Shaping an antibody to fit a YggL family protein

A tryptophan on a helix is the most distinctive residue of this site on a YggL family protein from an unclassified Caballeronia. Our binder is an antibody Fv, with a heavy chain (HC) and a light chain (LC). Every structure and outcome here comes from prediction, and no binding has been measured.

The target sequence, possibly one domain of the protein: MAKNYNRRQRKKLHLGEFQELVFRARAQLVQALDAEQIDILIDTFLEECVEANGMLVCGGINEDGLAFCVQSERLRGSATDSQREIMRQWLEGRPEFIDIEISALMDGWYGYPDD

The starting antibody: VH: QVQLQQSDAELVKPGASVKISCKASGYTFTNLSLHWAKQKPEQGLEWIGYIYPGSGKTKYNEKFKGKATLTADKSSSTAYMQLNSLTSEDSAVYFCKRNDPKHWGQGTTLTVSS VL: DIQMTQSPASLSVSVGETVTITCRASENIRNFLAWYQQKQGKSPQLLVYAASRLADGVPSRFSGSGSGTQYSLKINSLQSEDFGSYYCQHFLLDLLTFGGGTRLEIK

Predicted complex (target, then binder):
């Protein structure tokens, strides 16, 4: 991929200045929670960690833990290292989670190794 | 490095009010709630309530509603607890703590004396 | 509202003995329980979180156990620096409750 693409090509291919970076977040729960507790935890996570800090997420929280792919809420924007650190701090600063893993930034279009 | 630095000890008269501060550093202040606890001499800890500085949302232990008011100043990364209508029963050490098991302030001793 | 009942309230023991402190919750708290040590004039220091996970830097003579409504902190081979007060704490979904504390005195 060491080609010199023009601006139109870079835009369509999501390269260079049109790259959209994302990261993954995972954590385990200390102990399984019931459905009502999970709903409260999801709402709190979305309000305090995600929405307050310009993120969008895909994934979920269930009785076993949390797993999300995290992107910028800005159209065509990239997630940032600042957002990675905010999410790490939020998860580490809560009593509900253990074994927190925050990935490096990766290309949201080309950076998925597998499922 | 996360630190919670509380204001100095206070000696006040009954009926007065006091405002105790908790200055946070080493993390994004608006990201996590701060809790307050009371410890009377030779007694256990009581939870007072929390504030989430990101929105100003608060929740109080019913025992402390009307006694304590929690606020936060985002610009100075400082949380405050105001205690009103002080009596000798309010004499205690007051702690702030972050919304995690580990991080506590050093405590602020309040003495209410006539 | 969850109540935490901690026992004993105080205990006098000799260096080298094994101590067990218990904490009973009014309902199932799903291992969302921490143990703290507090020296006089200091803030509480975390020993155990998630009922059984030892905090970094805490000596292995400390251990936590339990589930449901019954939890314990065990101190094997008590050292002179272990005297002070001990507290359990339930902490889940921004709600925090303390046990009444245990004063550990060296005989």
């Amino acid at each position: 991929m060491a080609k010199n693409y023009n601006r139109r090509q870079r835009k369509k291919l999501h390269l260079g200045e049109f790259q959209e970076l994302v990261f993954r977040a995972r954590a385990q729960l200390v102990q399984a929670l019931d459905a009502e507790q999970i709903d409260i935890l999801i709402d709190t996570f979305l309000e305090e960690c995600v929405e307050a800090n310009g993120m969008l997420v895909c994934g979920g929280i269930n009785e076993d833990g949390l797993a999300f792919c995290v992107q910028s809420e800005r159209l065509r924007g990239s997630a940032t290292d600042s957002q990675r650190e905010i999410m790490r701090q939020w998860l580490e600063g809560r009593p509900e989670f253990i074994d927190i893993e925050i990935s490096a930034l990766m290309d949201g279009w080309y950076g998925y190794p597998d499922d | 490095q996360v630190q919670l630095q509380q204001s100095d000890a206070e000696l006040v008269k009954p009926g007065a009010s006091v405002k105790i501060s908790c200055k946070a550093s080493g993390y994004t202040f608006t990201n996590l709630s701060l809790h307050w606890a009371k410890q009377k001499p030779e007694q256990g800890l009581e939870w007072i309530g929390y504030i989430y500085p990101g929105s100003g949302k608060t929740k109080y232990n019913e025992k402390f509603k009307g006694k304590a008011t929690l606020t936060a100043d985002k610009s100075s990364s400082t949380a405050y607890m105001q205690l009103n209508s002080l009596t000798s029963e309010d004499s205690a050490v007051y702690f702030c703590k972050r919304n995690d098991p580990k991080h506590w302030g050093q405590g602020t001793t309040l003495t209410v004396s006539s | 509202d969850i109540q935490m009942t901690q026992s004993p309230a105080s205990l006098s023991v000799s260096v080298g003995e094994t101590v067990t402190i218990t904490c009973r919750a009014s309902e199932n708290i799903r291992n969302f329980l921490a143990w703290y040590q507090q020296k006089q004039g200091k803030s509480p220091q975390l020993l155990v979180y998630a009922a059984s996970r030892l905090a970094d830097g805490v000596p292995s003579r400390f251990s936590g156990s339990g589930s449901g409504t019954q939890y314990s902190l065990k101190i094997n081979s008590l050292q002179s620096e272990d005297f002070g007060s001990y507290y359990c704490q339930h902490f889940l979904l921004d709600l925090l409750t303390f046990g009444g504390g245990t004063r550990l005195e060296i005989k």

Numbering runs sequentially along each chain, rather than by an antibody scheme. Antibody residues carry HC or LC, and all others belong to the target. At the start, the HC loops meet the helix bearing Q89, W90 and G93, and also reach E48. The LC covers V30 to L33, the helical Q37, I40 and L41, and the loop from R94 onward. Each mutant is one swap made in the current lead, initially this antibody, and is compared with that lead.

We begin with HC L32N, in CDR-H1, where the leucine rests against W90 and G93. The swap is predicted to impair binding. Asparagine only grazes Q89 and G93, and a new hydrogen bond from HC T28 to Q89 apparently does not make up for the lost packing in this setting. The leucine stays.

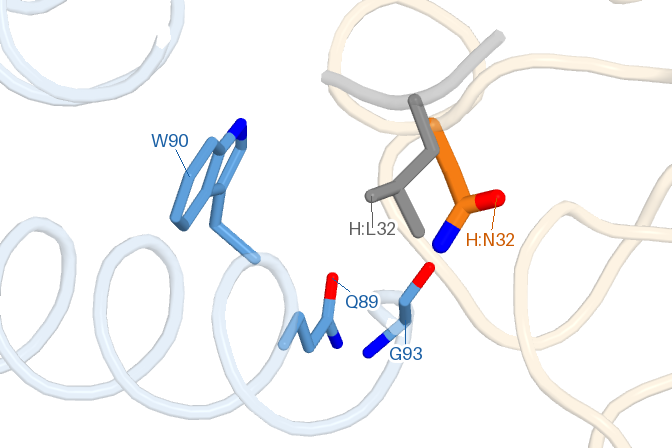
HC L32N beside target Q89, W90 and G93, with the old side chain gray, the new one orange and target residues blue. Each close-up shows one of several predicted models, with close polar atoms joined by dashes; the discussion ignores those that don't recur across predictions.

HC T28Q changes a CDR-H1 threonine whose backbone hydrogen-bonds to Q89. This is predicted to be severely damaging, and we keep threonine. The mutant has no reliable modelled pose, so its contacts cannot tell us why.

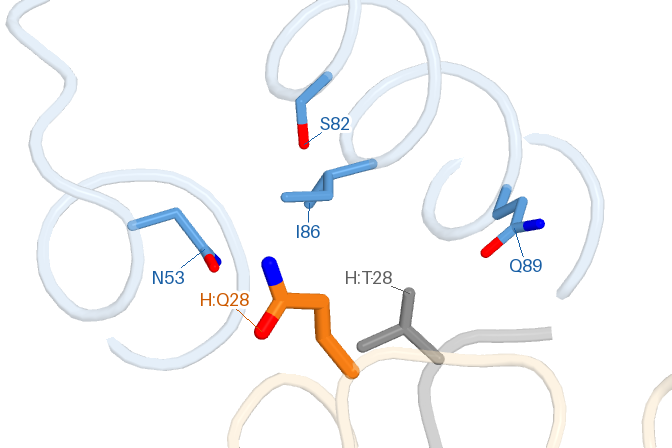
HC T28Q with target N53, S82, I86 and Q89.

In CDR-H3, HC P101L replaces a proline that has no consistent contact with the target. The model predicts improved binding, and the mutant becomes the current lead. Leucine packs against P95, probably reaching a nonpolar surface that the compact proline could not. The LC contacts shift too: LC N31 takes over Q31 from LC R30, which also loses its hydrogen bond to the A32 backbone.

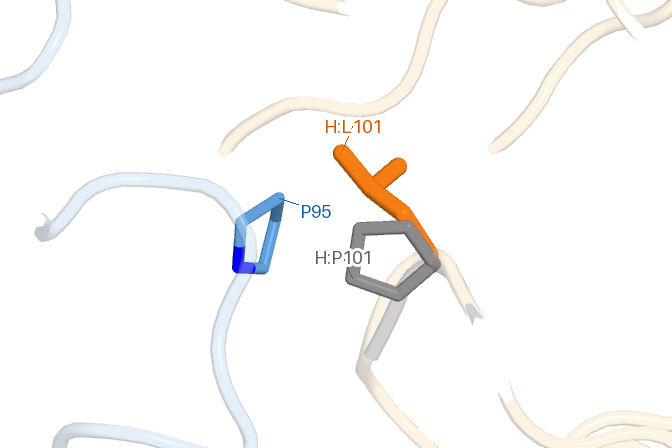
HC P101L with target P95.

HC N31V alters a CDR-H1 asparagine that hydrogen-bonds to the I86 backbone and lies against W90. The swap is predicted to be advantageous and is carried forward. Valine gives up that bond but packs on both Q89 and W90, while HC N99 gains a hydrogen bond to the G93 backbone and LC R30 recovers its contacts. A small hydrophobic group seems to suit the tryptophan's neighborhood better than an amide, which is costly to strip of water.

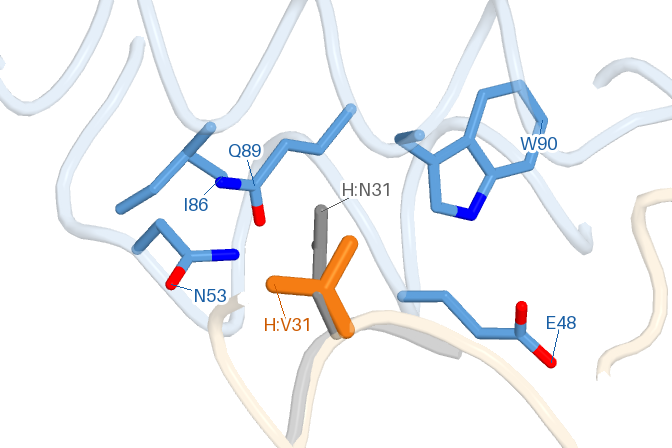
HC N31V among target E48, N53, I86, Q89 and W90.

LC L93F concerns a CDR-L3 leucine nestled against Q37, I40 and L41, with its backbone hydrogen-bonded to E96. Predicted binding is greatly impaired, so leucine remains. Phenylalanine keeps these contacts and adds packing on E96, but neighboring LC L92 loses L33 and HC V31 loses Q89. The rigid ring may be too bulky for this patch and shift the antibody.

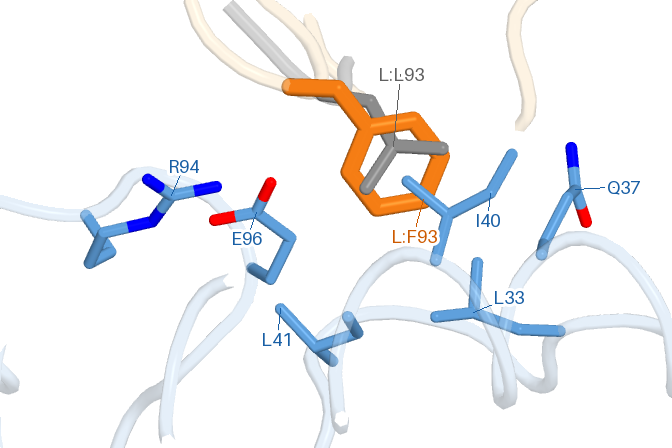
LC L93F with target L33, Q37, I40, L41, R94 and E96.

In the current lead, the CDR-L2 arginine changed by LC R53F lies on I98 and forms a salt bridge with D99. The swap is predicted to be damaging and is dropped. Phenylalanine finds no stable partner, which suggests that this spot needs the reach or charge of arginine.

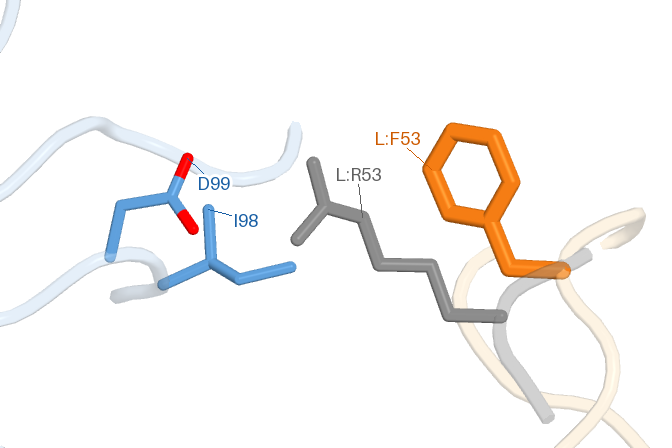
LC R53F near target I98 and D99.

Now HC L32N is made in the lead carrying HC P101L + N31V, where the leucine still rests on W90 and G93. Here it is predicted to improve binding, giving a new current lead. Asparagine again only brushes Q89 and G93, but HC Y52 now packs on W90, LC Y49 on V30 and LC N31 on Q31. The LC R53 bridge to D99 is among the contacts lost. Perhaps, with the earlier swaps supplying packing, a smaller residue lets the antibody settle differently. The same swap can have opposite effects in different backgrounds.

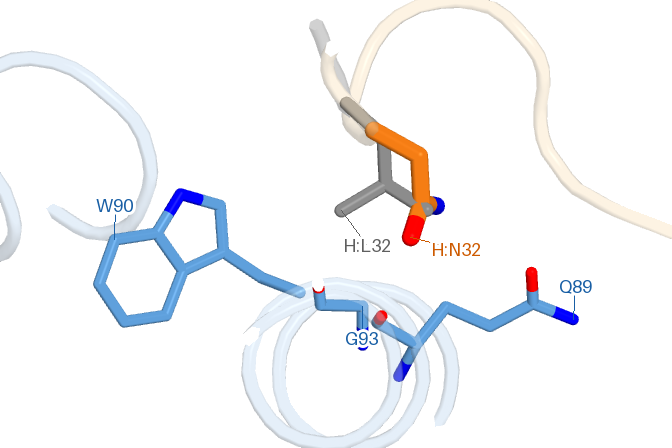
HC L32N in the later background, with target Q89, W90 and G93.

LC D94W replaces the CDR-L3 aspartate that forms a salt bridge with R94. A large loss of binding is predicted, and the aspartate is retained. Tryptophan packs on T44 and R94, but LC Y49 loses V30. The added surface seems a poor substitute for a negative charge opposite the arginine.

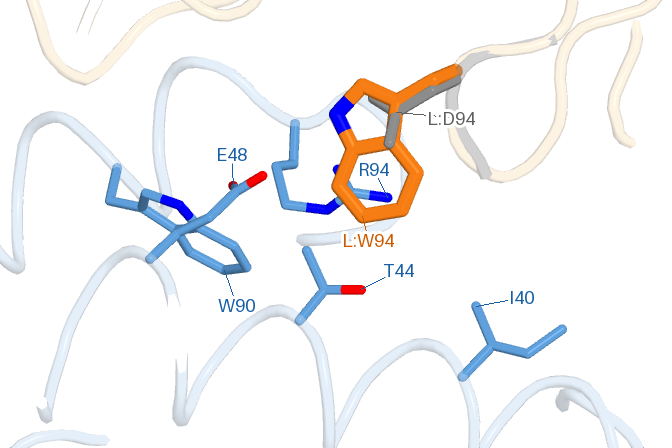
LC D94W with target I40, T44, E48, W90 and R94.

In CDR-H2, HC Y52D changes a tyrosine lying against E48 and W90. The prediction is a sharp drop in binding, so the lead stands. Aspartate loses the ring's packing and puts a negative charge close to E48. Lost contact and repulsion probably both contribute.

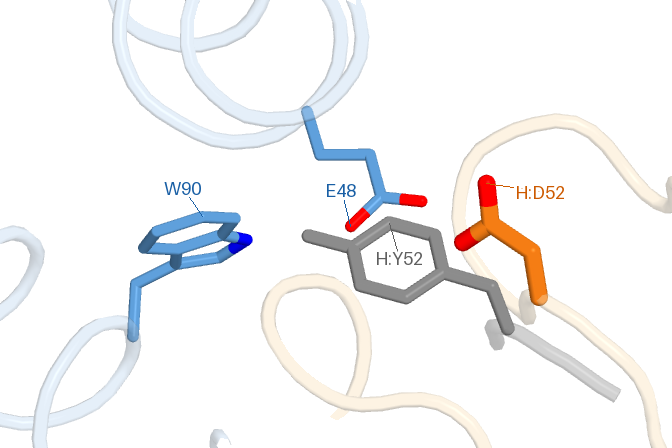
HC Y52D with target E48 and W90.

HC D100Q involves a CDR-H3 aspartate that sits against G93, joined to it by a hydrogen bond between the two backbones. The swap is predicted to be tolerated, with no clear gain, and is not adopted. Glutamine preserves those contacts and adds hydrogen bonds to the backbone of E92 and R94. The shared main-chain contact may be what matters, with the extra bonds merely replacing bonds to water.

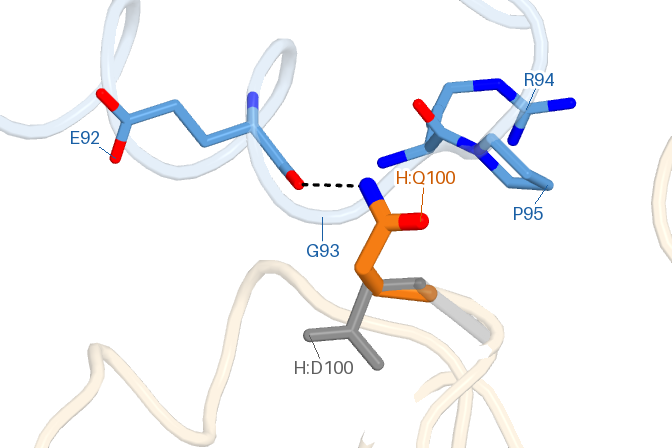
HC D100Q with target E92, G93, R94 and P95.

LC L92G removes a CDR-L3 side chain that by now only skims L33, Q37 and E96. Predicted binding is essentially unchanged, and the lead keeps its leucine. Glycine just brushes E96, while LC A50 gains contact with Q31 and HC N99 with P95. The leucine probably contributes little, or these gains offset its loss.

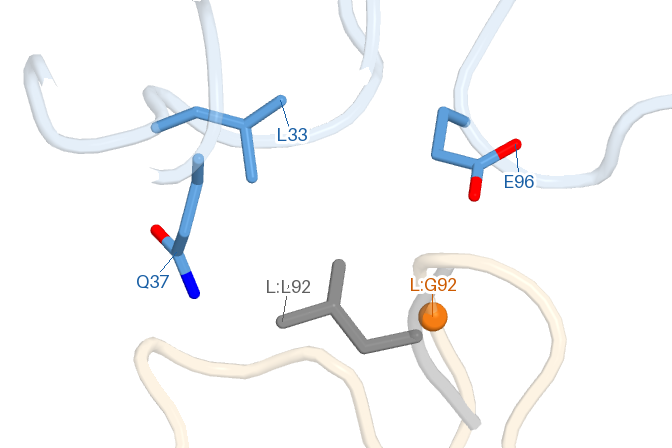
LC L92G with target L33, Q37 and E96.

HC Y27D changes a CDR-H1 tyrosine in only faint contact with Q89. This mutant is predicted to impair binding and is set aside. Aspartate is just as remote from Q89, and although HC N32 gains contact with W90, HC Y52 loses it and LC Y49 and LC R53 leave V30. An aromatic residue here often supports the loop's shape, so the effect may be indirect.

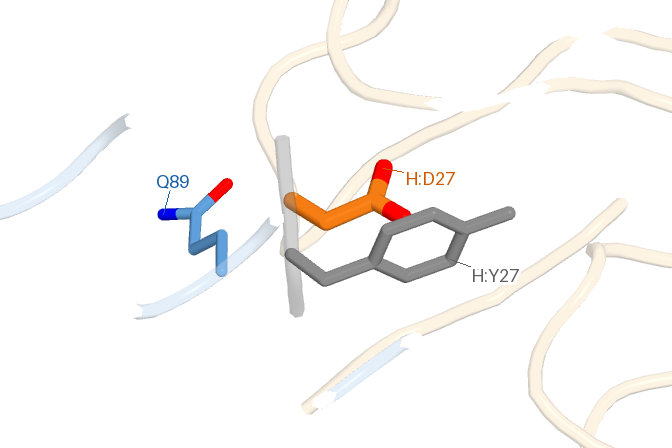
HC Y27D near target Q89.

LC A50R puts a long, charged side chain in place of a CDR-L2 alanine that packs on V30. It is predicted to be highly damaging, and alanine stays. Arginine still touches V30, but LC Y49 no longer does, and across the interface HC D100 loses its packing and backbone bond with G93. The extra bulk likely pries the antibody out of position.

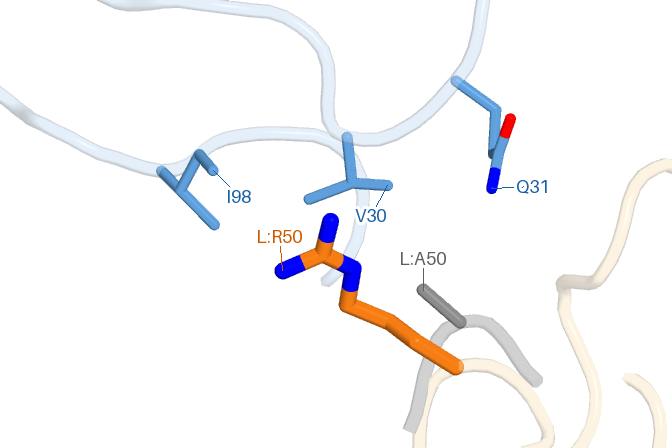
LC A50R with target V30, Q31 and I98.

HC Y27R returns to the tyrosine that grazes Q89. Binding is predicted to be much weaker, and the swap is discarded. Arginine packs on Q89 and forms a salt bridge with E92, yet HC Y52 loses W90 and LC Y49 loses V30, as with aspartate. Since either charge does harm, loss of the ring's support is a plausible common cause. An attractive new contact need not improve the whole interface.

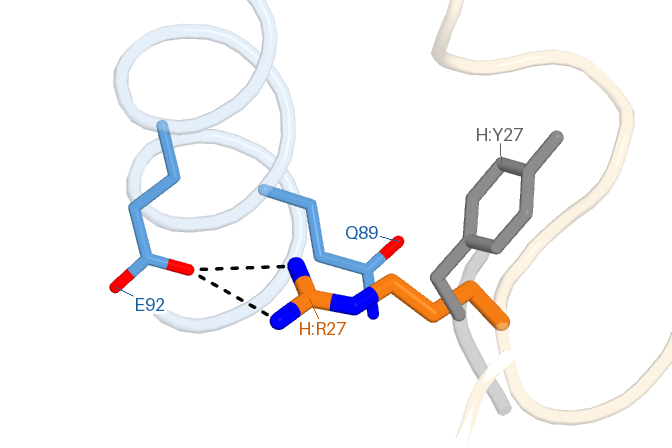
HC Y27R with target Q89 and E92.

HC N32E lengthens and charges the asparagine that lightly touches Q89 and G93. The model predicts heavy damage to binding, so asparagine is kept. Glutamate touches the same residues just as lightly, but HC V31 and HC Y52 both lose W90, and HC D100 loses its bond to G93. This position has accommodated neutral leucine and asparagine, so an unpaired charge may be what disturbs its neighbors.

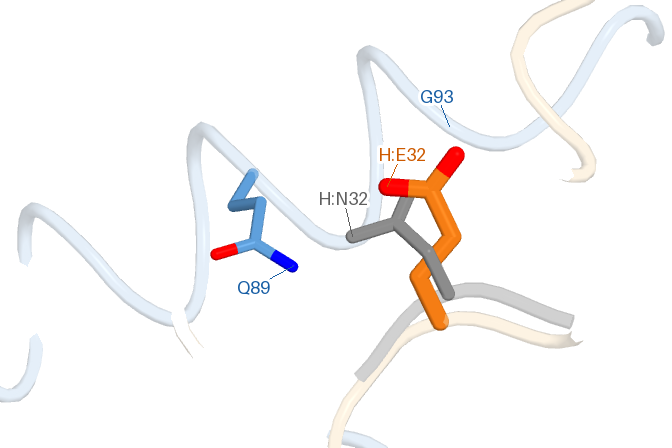
HC N32E with target Q89 and G93.

HC T28H changes the threonine that now hydrogen-bonds to Q89 through both backbone and side chain. The swap is predicted to impair binding and is not kept. Histidine retains the backbone bond and packs on I86 and Q89, but loses the side-chain bond. Together with the glutamine result, this suggests that a short hydroxyl-bearing residue fits better than a larger polar one.

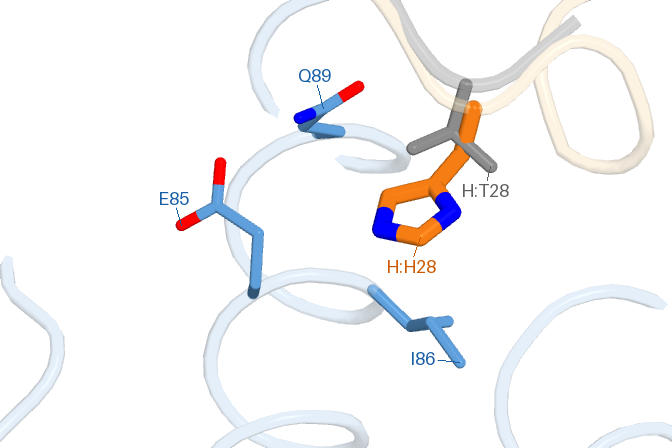
HC T28H with target E85, I86 and Q89.

LC N31S shortens a CDR-L1 asparagine that packs against Q31. It is predicted to be damaging, leaving the current lead in place. Serine still packs on Q31, but LC Y49 and LC R53 lose V30. The local contact does not explain the result, though asparagine may help position those neighbors.

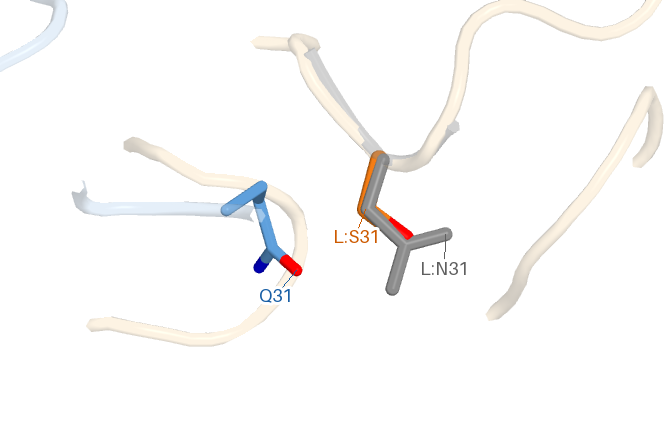
LC N31S with target Q31.

The best design overall is therefore HC N31V + L32N + P101L, with the LC unchanged. It is predicted to bind far better than the starting antibody, and its modelled interface is confident.

Its sequence: VH: QVQLQQSDAELVKPGASVKISCKASGYTFTVNSLHWAKQKPEQGLEWIGYIYPGSGKTKYNEKFKGKATLTADKSSSTAYMQLNSLTSEDSAVYFCKRNDLKHWGQGTTLTVSS VL: DIQMTQSPASLSVSVGETVTITCRASENIRNFLAWYQQKQGKSPQLLVYAASRLADGVPSRFSGSGSGTQYSLKINSLQSEDFGSYYCQHFLLDLLTFGGGTRLEIK

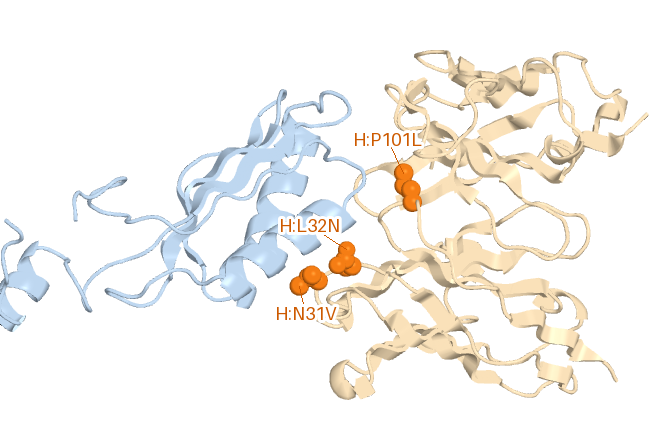
The final complex, with the target pale blue, the antibody pale orange and the side chains that differ from the start as orange spheres.

What does this target want from a binder? Around W90, the predictions favor a small hydrophobic residue at HC 31 and tyrosine at HC 52. They favor a neutral residue at HC 32, with asparagine preferred only once HC V31 and HC L101 are present. Threonine at HC 28 suits Q89, and tyrosine is preferred at HC 27 despite its slight contact. CDR-H3 should keep the backbone of HC 100 against G93 and offer leucine at HC 101 to P95.

On the LC, the predictions favor leucine at LC 93 for the I40 and L41 patch, and aspartate at LC 94 opposite R94. Around V30 and Q31 they favor alanine at LC 50, arginine at LC 53 and asparagine at LC 31, alongside the untested LC F32 and LC Y49. The side chains at HC 100 and LC 92 appear to allow some freedom. The changes to avoid are extra bulk at HC 28, LC 50 or LC 93, a negative charge at HC 32 or next to E48, either charge at HC 27, and trading the LC's charged contacts for aromatic rings.